# An antibody Fv interface with a Pantoea type III secretion protein

The target was a type III secretion protein from Pantoea, possibly a single domain of it: MREINQTEISAVSGAGLTEFIGNVNDALTQVSALFDNTVKSLAESTVIQDEIALSYKAFGLSVAKTLLSAFSGFLAKLAA

The starting Fv, with heavy (H:) and light (L:) chains each numbered sequentially, was: VH: EVTLKESGPALVKPTQTLTLTCTFSGFSLSDDYVIAGWIRQPPGKALEWLANINAKDIKRYNPSLKNRLTISKDTSKNQVVLTMTNMDPVDTATYYCARIDQGAIDVWGQGTMVTVSS VL: DIQMTQSPSSLSASVGDRVTITCLASEDILFLLAWYQQKPGKAPKLLIYAIDILESGVPSRFSGSGSGTDYTLTISSLQPEDFATYYCQQSISSPFTFGGGTKVEIK

Predicted starting complex, target first:
Amino acid sequence: MREINQTEISAVSGAGLTEFIGNVNDALTQVSALFDNTVKSLAESTVIQDEIALSYKAFGLSVAKTLLSAFSGFLAKLAA
Amino acid sequence: EVTLKESGPALVKPTQTLTLTCTFSGFSLSDDYVIAGWIRQPPGKALEWLANINAKDIKRYNPSLKNRLTISKDTSKNQVVLTMTNMDPVDTATYYCARIDQGAIDVWGQGTMVTVSS
Amino acid sequence: DIQMTQSPSSLSASVGDRVTITCLASEDILFLLAWYQQKPGKAPKLLIYAIDILESGVPSRFSGSGSGTDYTLTISSLQPEDFATYYCQQSISSPFTFGGGTKVEIK
């Protein structure tokens, strides 16, 4: 279940919905770029300590990316 | 090497419209992931975000200023333009052009000081 | 709007000291936290993005940490060139707000 605070609820109730969708989609784009570059760094690494750290970072970013994608889909349904 | 350079007037009278141009060098605004933006800093005060424009021409504005701001880009000139209407002395600040990547401003312009006074 | 509360607003330290600057977000900012250094009369410079990733060319004495709403910039051994003002920024939700700044001065 996606966590929505009171400010976010207010933002989706009218003229603010388009702005809020934009916020979510921009964040998704930035987190996705972070994830892609982290995976690239992992593929290029030859040091086990770096590989472990990059793997944890990539996992955290994949979770954030998934949550933002699900929220973007929910908001798109609200705008439809 | 990527550099950004702001150009525009150093002095503006109250109620006038400010137009600032940012020229990108060493990087193309036509790239699919490019986000460009504007930040300002009043003398001795904190940084304040003004506006962003992304590769798909989607524009974002600071809500406290959104009726006064317009951002656009001209990829043929590799430029981003900010227009701010109804200038007031409180808008006196250094204005910075910015490139945003991975959620952070990785390249800043040198900044241009804009003074608003009669 | 997400508020970024930065502390302390100023501090005095000696070369070689360990310096810690804190940034508190009013909401979770999901990895999109950056730190900037600004010297007088100059544009800010990116130090750290995504909480803990050093920008290219930034000395390893700088480090970032934190999660959720609590974030920290640490300078492990302060150098003469590190006397500056430091800002945090969130970029999860517009307006993309900055902290109020922390001025690091010579003791």
């Amino acid at each position: 279940m996606r966590e929505i605070n009171q400010t976010e609820i207010s933002a989706v109730s009218g003229a603010g919905l388009t702005e809020f969708i934009g916020n979510v989609n921009d964040a998704l784009t930035q987190v996705s770029a972070l994830f892609d570059n982290t995976v690239k760094s992992l593929a290029e690494s030859t040091v086990i300590q770096d590989e472990i750290a990059l793997s944890y970072k990539a996992f955290g970013l994949s979770v954030a990316k998934t949550l933002l994608s699900a929220f973007s889909g929910f908001l798109a349904k609200l705008a439809a | 090497e990527v550099t950004l350079k702001e150009s525009g007037p150093a002095l503006v009278k109250p109620t006038q419209t400010l137009t600032l141009t940012c020229t990108f060098s060493g990087f193309s605004l036509s790239d699919d992931y490019v986000i460009a933006g504007w930040i300002r800093q009043p003398p001795g005060k904190a940084l304040e975000w003004l506006a962003n424009i992304n590769a798909k021409d989607i524009k974002r504005y600071n809500p406290s200023l959104k009726n006064r701001l317009t951002i656009s880009k001209d990829t043929s000139k590799n430029q981003v333009v900010l227009t701010m209407t109804n200038m007031d002395p409180v808008d006196t600040a250094t204005y910075y052009c910015a490139r945003i990547d991975q959620g952070a401003i990785d390249v800043w312009g040198q900044g241009t000081m804009v003074t608003v006074s009669s | 709007d997400i508020q970024m509360t930065q502390s302390p607003s100023s501090l005095s330290a000696s070369v070689g000291d360990r310096v810690t600057i804190t940034c508190l977000a009013s909401e979770d900012i999901l990895f999109l936290l950056a730190w900037y250094q600004q010297k007088p009369g100059k544009a800010p410079k990116l130090l750290i993005y995504a909480i803990d990733i050093l920008e290219s060319g930034v000395p390893s004495r700088f480090s970032g940490s934190g999660s959720g709403t609590d974030y920290t910039l640490t300078i492990s051994s302060l150098q003469p060139e590190d006397f500056a003002t430091y800002y945090c920024q969130q970029s999860i939700s517009s307006p993309f707000t900055f902290g109020g700044g922390t001025k690091v001065e010579i003791k």

Every structure and effect on binding described here was computed, not measured.

## The loops around target Q30 and L34

Step 1 made the substitution L:A50V in CDR-L2, where alanine rested against target L34 and formed a backbone hydrogen bond to target K57. Computed binding fell sharply from that of the starting design. The variant could not be placed reliably on the target, so its contacts were unknown. Valine's branched side chain probably needed more room than the site offered.

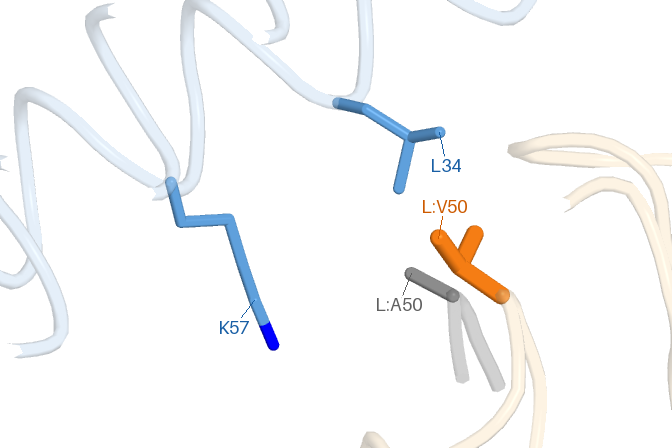
L:A50V beside target L34 and K57, with the old side chain gray, the new one orange and target residues blue, as in all close-ups. Throughout, dashed lines are the polar contacts of just the one model drawn; the discussion ignores those that don't recur across predictions.

Step 2 tried H:G103P in CDR-H3, replacing a glycine whose backbone hydrogen-bonded to target Q30. This was predicted to impair binding severely, and no dependable model of the complex emerged. Proline adds bulk, restricts the backbone and lacks an amide hydrogen, any of which could have spoiled a close approach to the target helix.

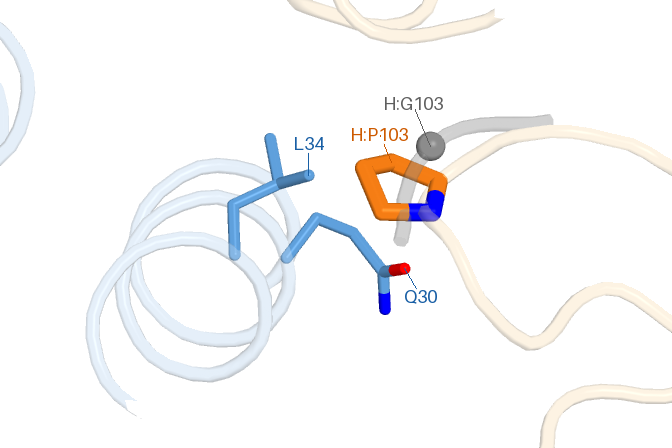
H:G103P laid onto the earlier design's pose, with target Q30 and L34.

In step 3, H:I35F replaced a CDR-H1 isoleucine that only grazed target Q30. The modelled interface improved, and the variant became the best design so far. Phenylalanine lay against target D26, T29 and Q30, suggesting that its broad ring covered a turn of helix that isoleucine could hardly reach. Elsewhere, H:Y33 gained contact with target S32, while H:R60 stopped packing against target N23.

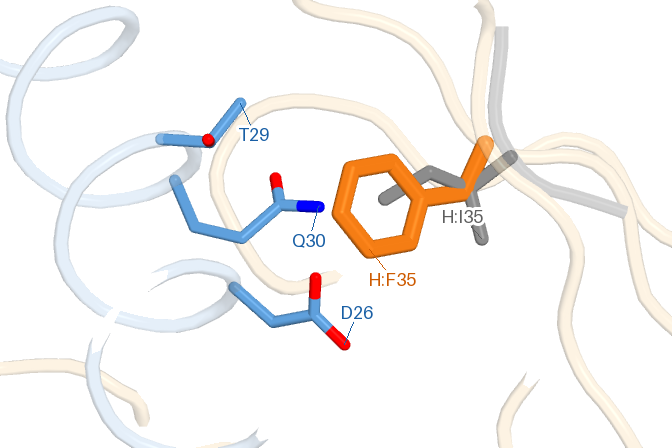
H:I35F with target D26, T29 and Q30.

Step 4 introduced H:Q102V in CDR-H3. The glutamine touched target A33, L34 and N37, and hydrogen-bonded to N37 and, through its backbone, to target Q30. Predicted binding was greatly reduced, with no trustworthy bound arrangement. Short, nonpolar valine presumably could neither span this stretch of helix nor replace the side-chain hydrogen bond.

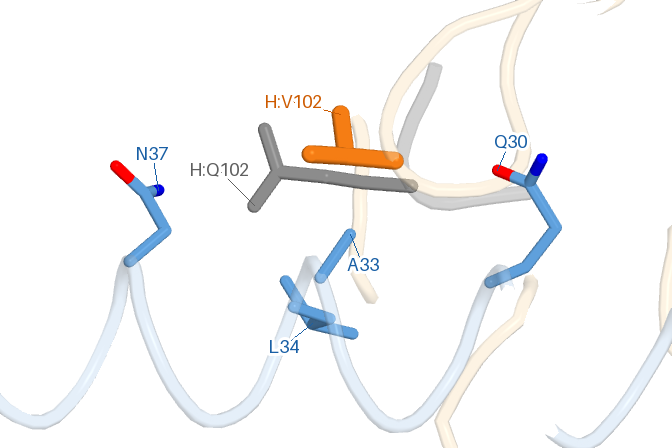
H:Q102V with target Q30, A33, L34 and N37.

## CDR-L3 and CDR-H3

Step 5 tested L:S93W, at a CDR-L3 serine that hydrogen-bonded to target N23. The variant was predicted to bind more weakly than the best design so far. Tryptophan traded that bond for packing against target R2 and A27, and L:E27 gained a salt bridge to target R2. However, H:Q102 lost its backbone bond to target Q30, while L:F31 and L:L32 lost contact with target A64 and A27, respectively. Accommodating the large ring may have disturbed more valuable interactions than it added.

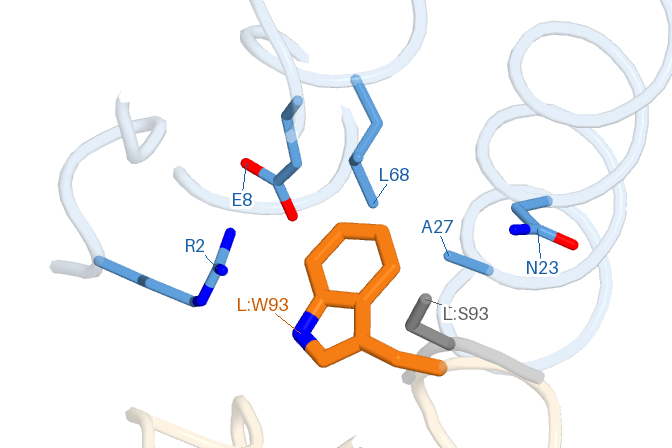
L:S93W with target R2, E8, N23, A27 and L68.

Step 6, H:G103Y, returned to the glycine whose backbone bonded to target Q30. The modelled interface deteriorated badly, leaving the Fv's position uncertain. Since both tyrosine and proline fared poorly, the site probably required glycine's small size, its backbone freedom, or both.

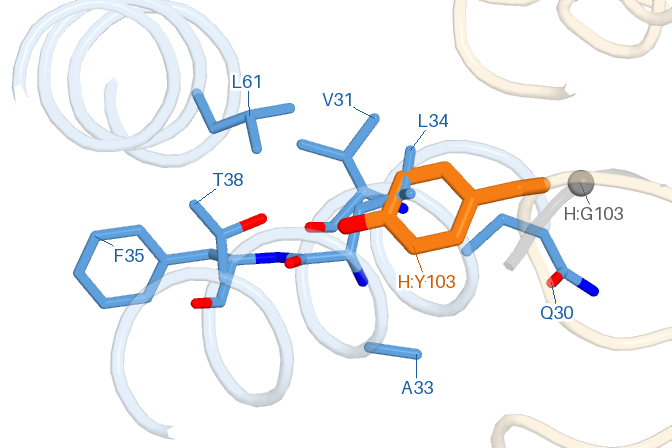
H:G103Y superimposed on the earlier design's pose, with target residues including Q30, V31, A33 and L34.

Step 7 combined L:Y49M/L:S93L. The framework tyrosine packed against target L34, and the serine hydrogen-bonded to target N23. Predicted binding was essentially unchanged, and neither substitution was kept. Methionine only brushed target L34, leucine lay against target F20 and N23, and H:Y33 gained a backbone hydrogen bond to target Q30. Gains and losses may have cancelled, or both substitutions may have mattered little.

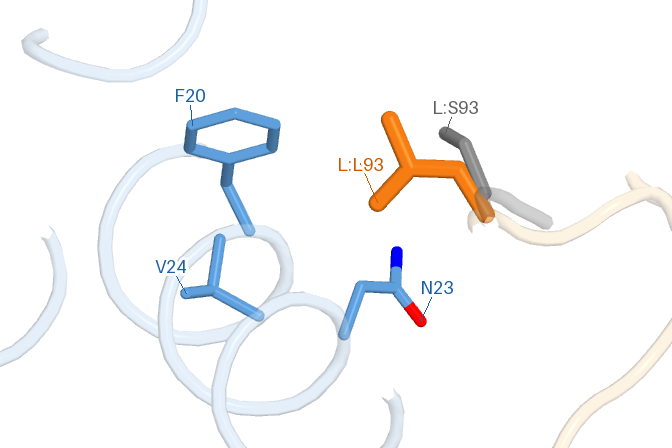
L:S93L with target F20, N23 and V24.

In step 8, H:Q102A shortened the glutamine that lay along target A33, L34 and N37 and bonded to target Q30 and N37. Computed binding went down steeply, and no reliable complex was obtained. Alanine is unlikely to crowd a site, so this result and the valine result both pointed to a need for glutamine's reach and polar amide.

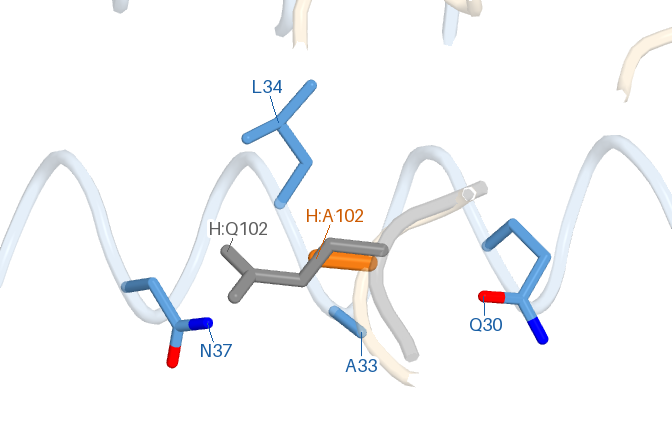
H:Q102A with target Q30, A33, L34 and N37.

## CDR-L2 and the CDR1 loops

Step 9 placed L:A50Q at the alanine touching target L34 and bonding through its backbone to target K57. The variant was predicted to bind far more weakly, and its contacts could not be established. Flexible, polar glutamine had now fared as poorly as hydrophobic valine, which made limited space the likeliest shared cause.

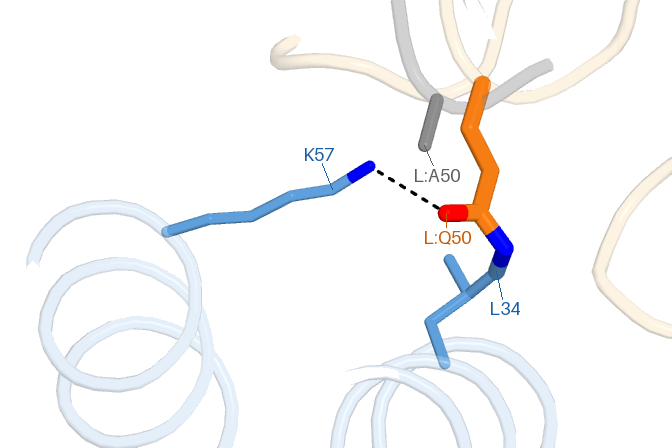
L:A50Q with target L34 and K57.

Step 10 paired H:F35G/L:D52N. The phenylalanine covered target D26, T29 and Q30, while the CDR-L2 aspartate formed a salt bridge with target K57. Together the substitutions were predicted to impair binding greatly, and the model gave no credible placement. Glycine removed the packing surface and asparagine removed the charge. Either could have been costly, but their effects could not be separated.

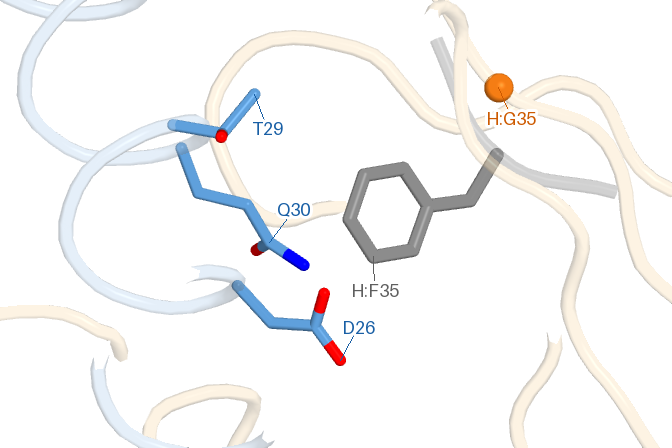
H:F35G with target D26, T29 and Q30.

Step 11 made L:L30G in CDR-L1, where leucine had only a glancing contact with target L68. Computed binding stayed about level, and leucine was retained. Glycine made no persistent contact, and target K57 lost its packing with L:F31 and its bond to the L:A50 backbone. These interactions apparently contributed little in this setting.

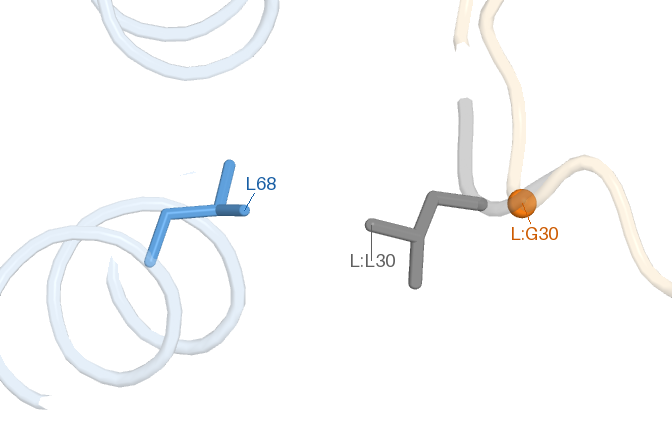
L:L30G with target L68.

In step 12, L:D52W replaced the aspartate paired with target K57. Predicted binding was much reduced, with no well-defined bound structure. Loss of the salt bridge was a plausible cause, and would also fit step 10, although tryptophan's bulk could have been responsible too.

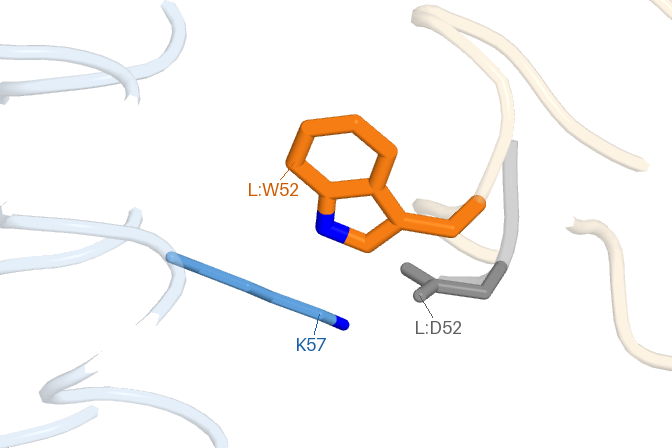
L:D52W with target K57.

## Along the target helix from D26 to T38

Step 13 tested H:R60Q in CDR-H2. In the best design so far, this arginine formed salt bridges with target E19 and D26, hydrogen-bonded to the E19 backbone and packed against target G22 and D26. The modelled interface deteriorated. Glutamine kept only the packing against D26, and the Fv shifted. L:L30, L:F31 and L:L32 gained contacts with target L61, Y56 and L34, respectively, but H:Q102 lost its backbone bond to target Q30 and its packing against A33 and L34. The positive charge probably helped hold the heavy chain in register along the helix.

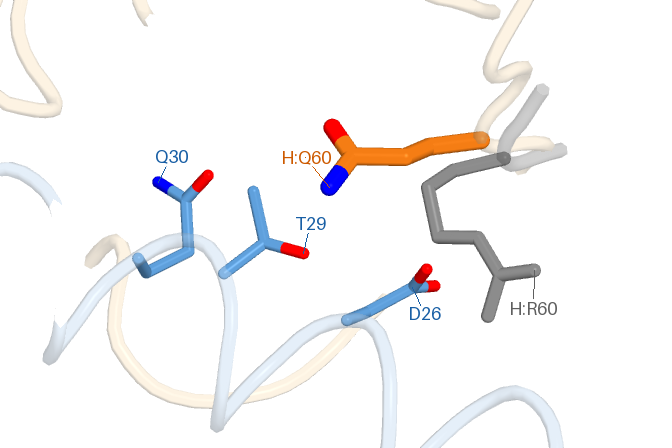
H:R60Q with target D26, T29 and Q30, the old binder laid onto the new pose.

Step 14 introduced H:D101Y in CDR-H3, at an aspartate that scarcely reached target Q30 and A33. Computed binding went up, and the substitution was carried forward with H:I35F. Tyrosine formed a hydrogen bond to target N37. Its greater length likely brought a polar group within reach of that partner, at a position with few contacts to lose.

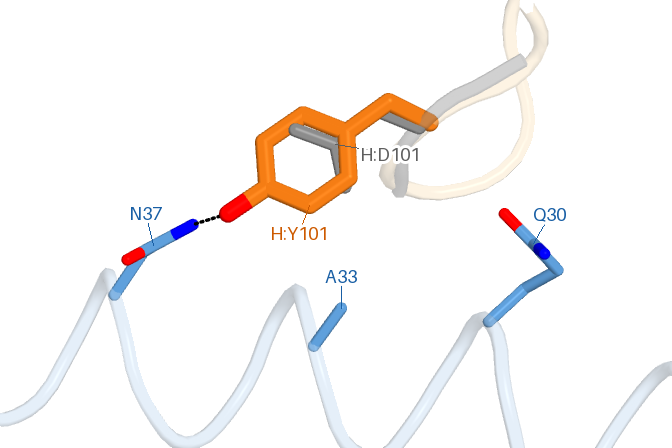
H:D101Y with target Q30, A33 and N37.

Step 15 combined H:I58E/L:I53Y. The CDR-H2 isoleucine had no lasting target contact, and the CDR-L2 isoleucine rested against target K57. The pair was predicted to improve binding, and both were kept. Tyrosine packed against target L34, L54 and K57 and hydrogen-bonded to target T38, whereas glutamate sat near target D26, a potentially repulsive pairing. The contacts suggested a benefit from the ring and its hydroxyl, but neither substitution was tested alone, so the gain could be assigned only to the pair.

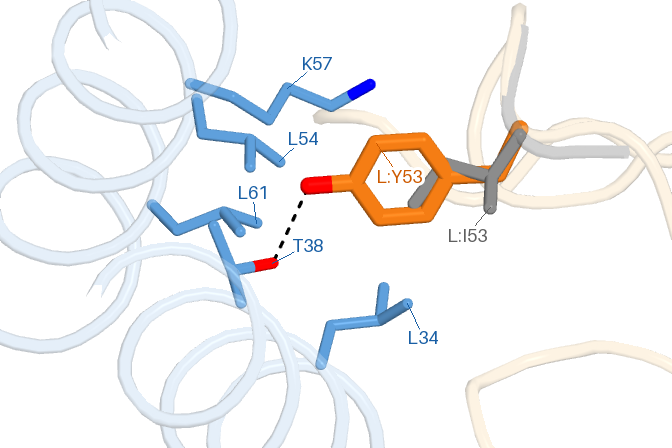
L:I53Y with target L34, T38, L54, K57 and L61.

## The interface as a whole

The best design overall carried H:I35F/H:I58E/H:D101Y/L:I53Y. Its interface was modelled with confidence, and it was predicted to bind far more tightly than the starting Fv.

Its sequence was: VH: EVTLKESGPALVKPTQTLTLTCTFSGFSLSDDYVFAGWIRQPPGKALEWLANINAKDEKRYNPSLKNRLTISKDTSKNQVVLTMTNMDPVDTATYYCARIYQGAIDVWGQGTMVTVSS VL: DIQMTQSPSSLSASVGDRVTITCLASEDILFLLAWYQQKPGKAPKLLIYAIDYLESGVPSRFSGSGSGTDYTLTISSLQPEDFATYYCQQSISSPFTFGGGTKVEIK

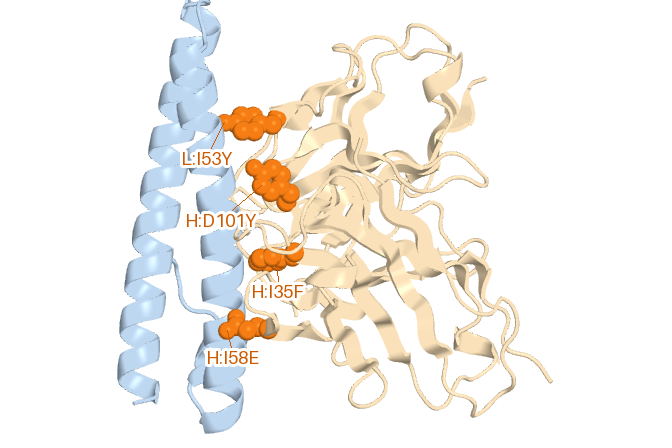
The final complex, with the target pale blue, the binder pale orange and side chains that differ from the start shown as orange spheres.

The predictions favored a close fit around target Q30 and L34, with glycine at H:103, alanine at L:50 and a glutamine at H:102 reaching to target N37. They also favored complementary charges: arginine at H:60 facing target D26 and, less cleanly tested, aspartate at L:52 facing target K57. Aromatic side chains suited several sites where the original residue made limited contact. These were phenylalanine at H:35, tyrosine at H:101 and, in combination with H:E58, tyrosine at L:53.

The predictions disfavored enlarging H:G103 or L:A50, shortening H:Q102, neutralizing H:R60, and placing tryptophan at L:52 or L:93. L:L30G and the L:Y49M/L:S93L pair were tolerated without benefit. Added bulk was expected to help where it reached more of the target while leaving the central contacts intact.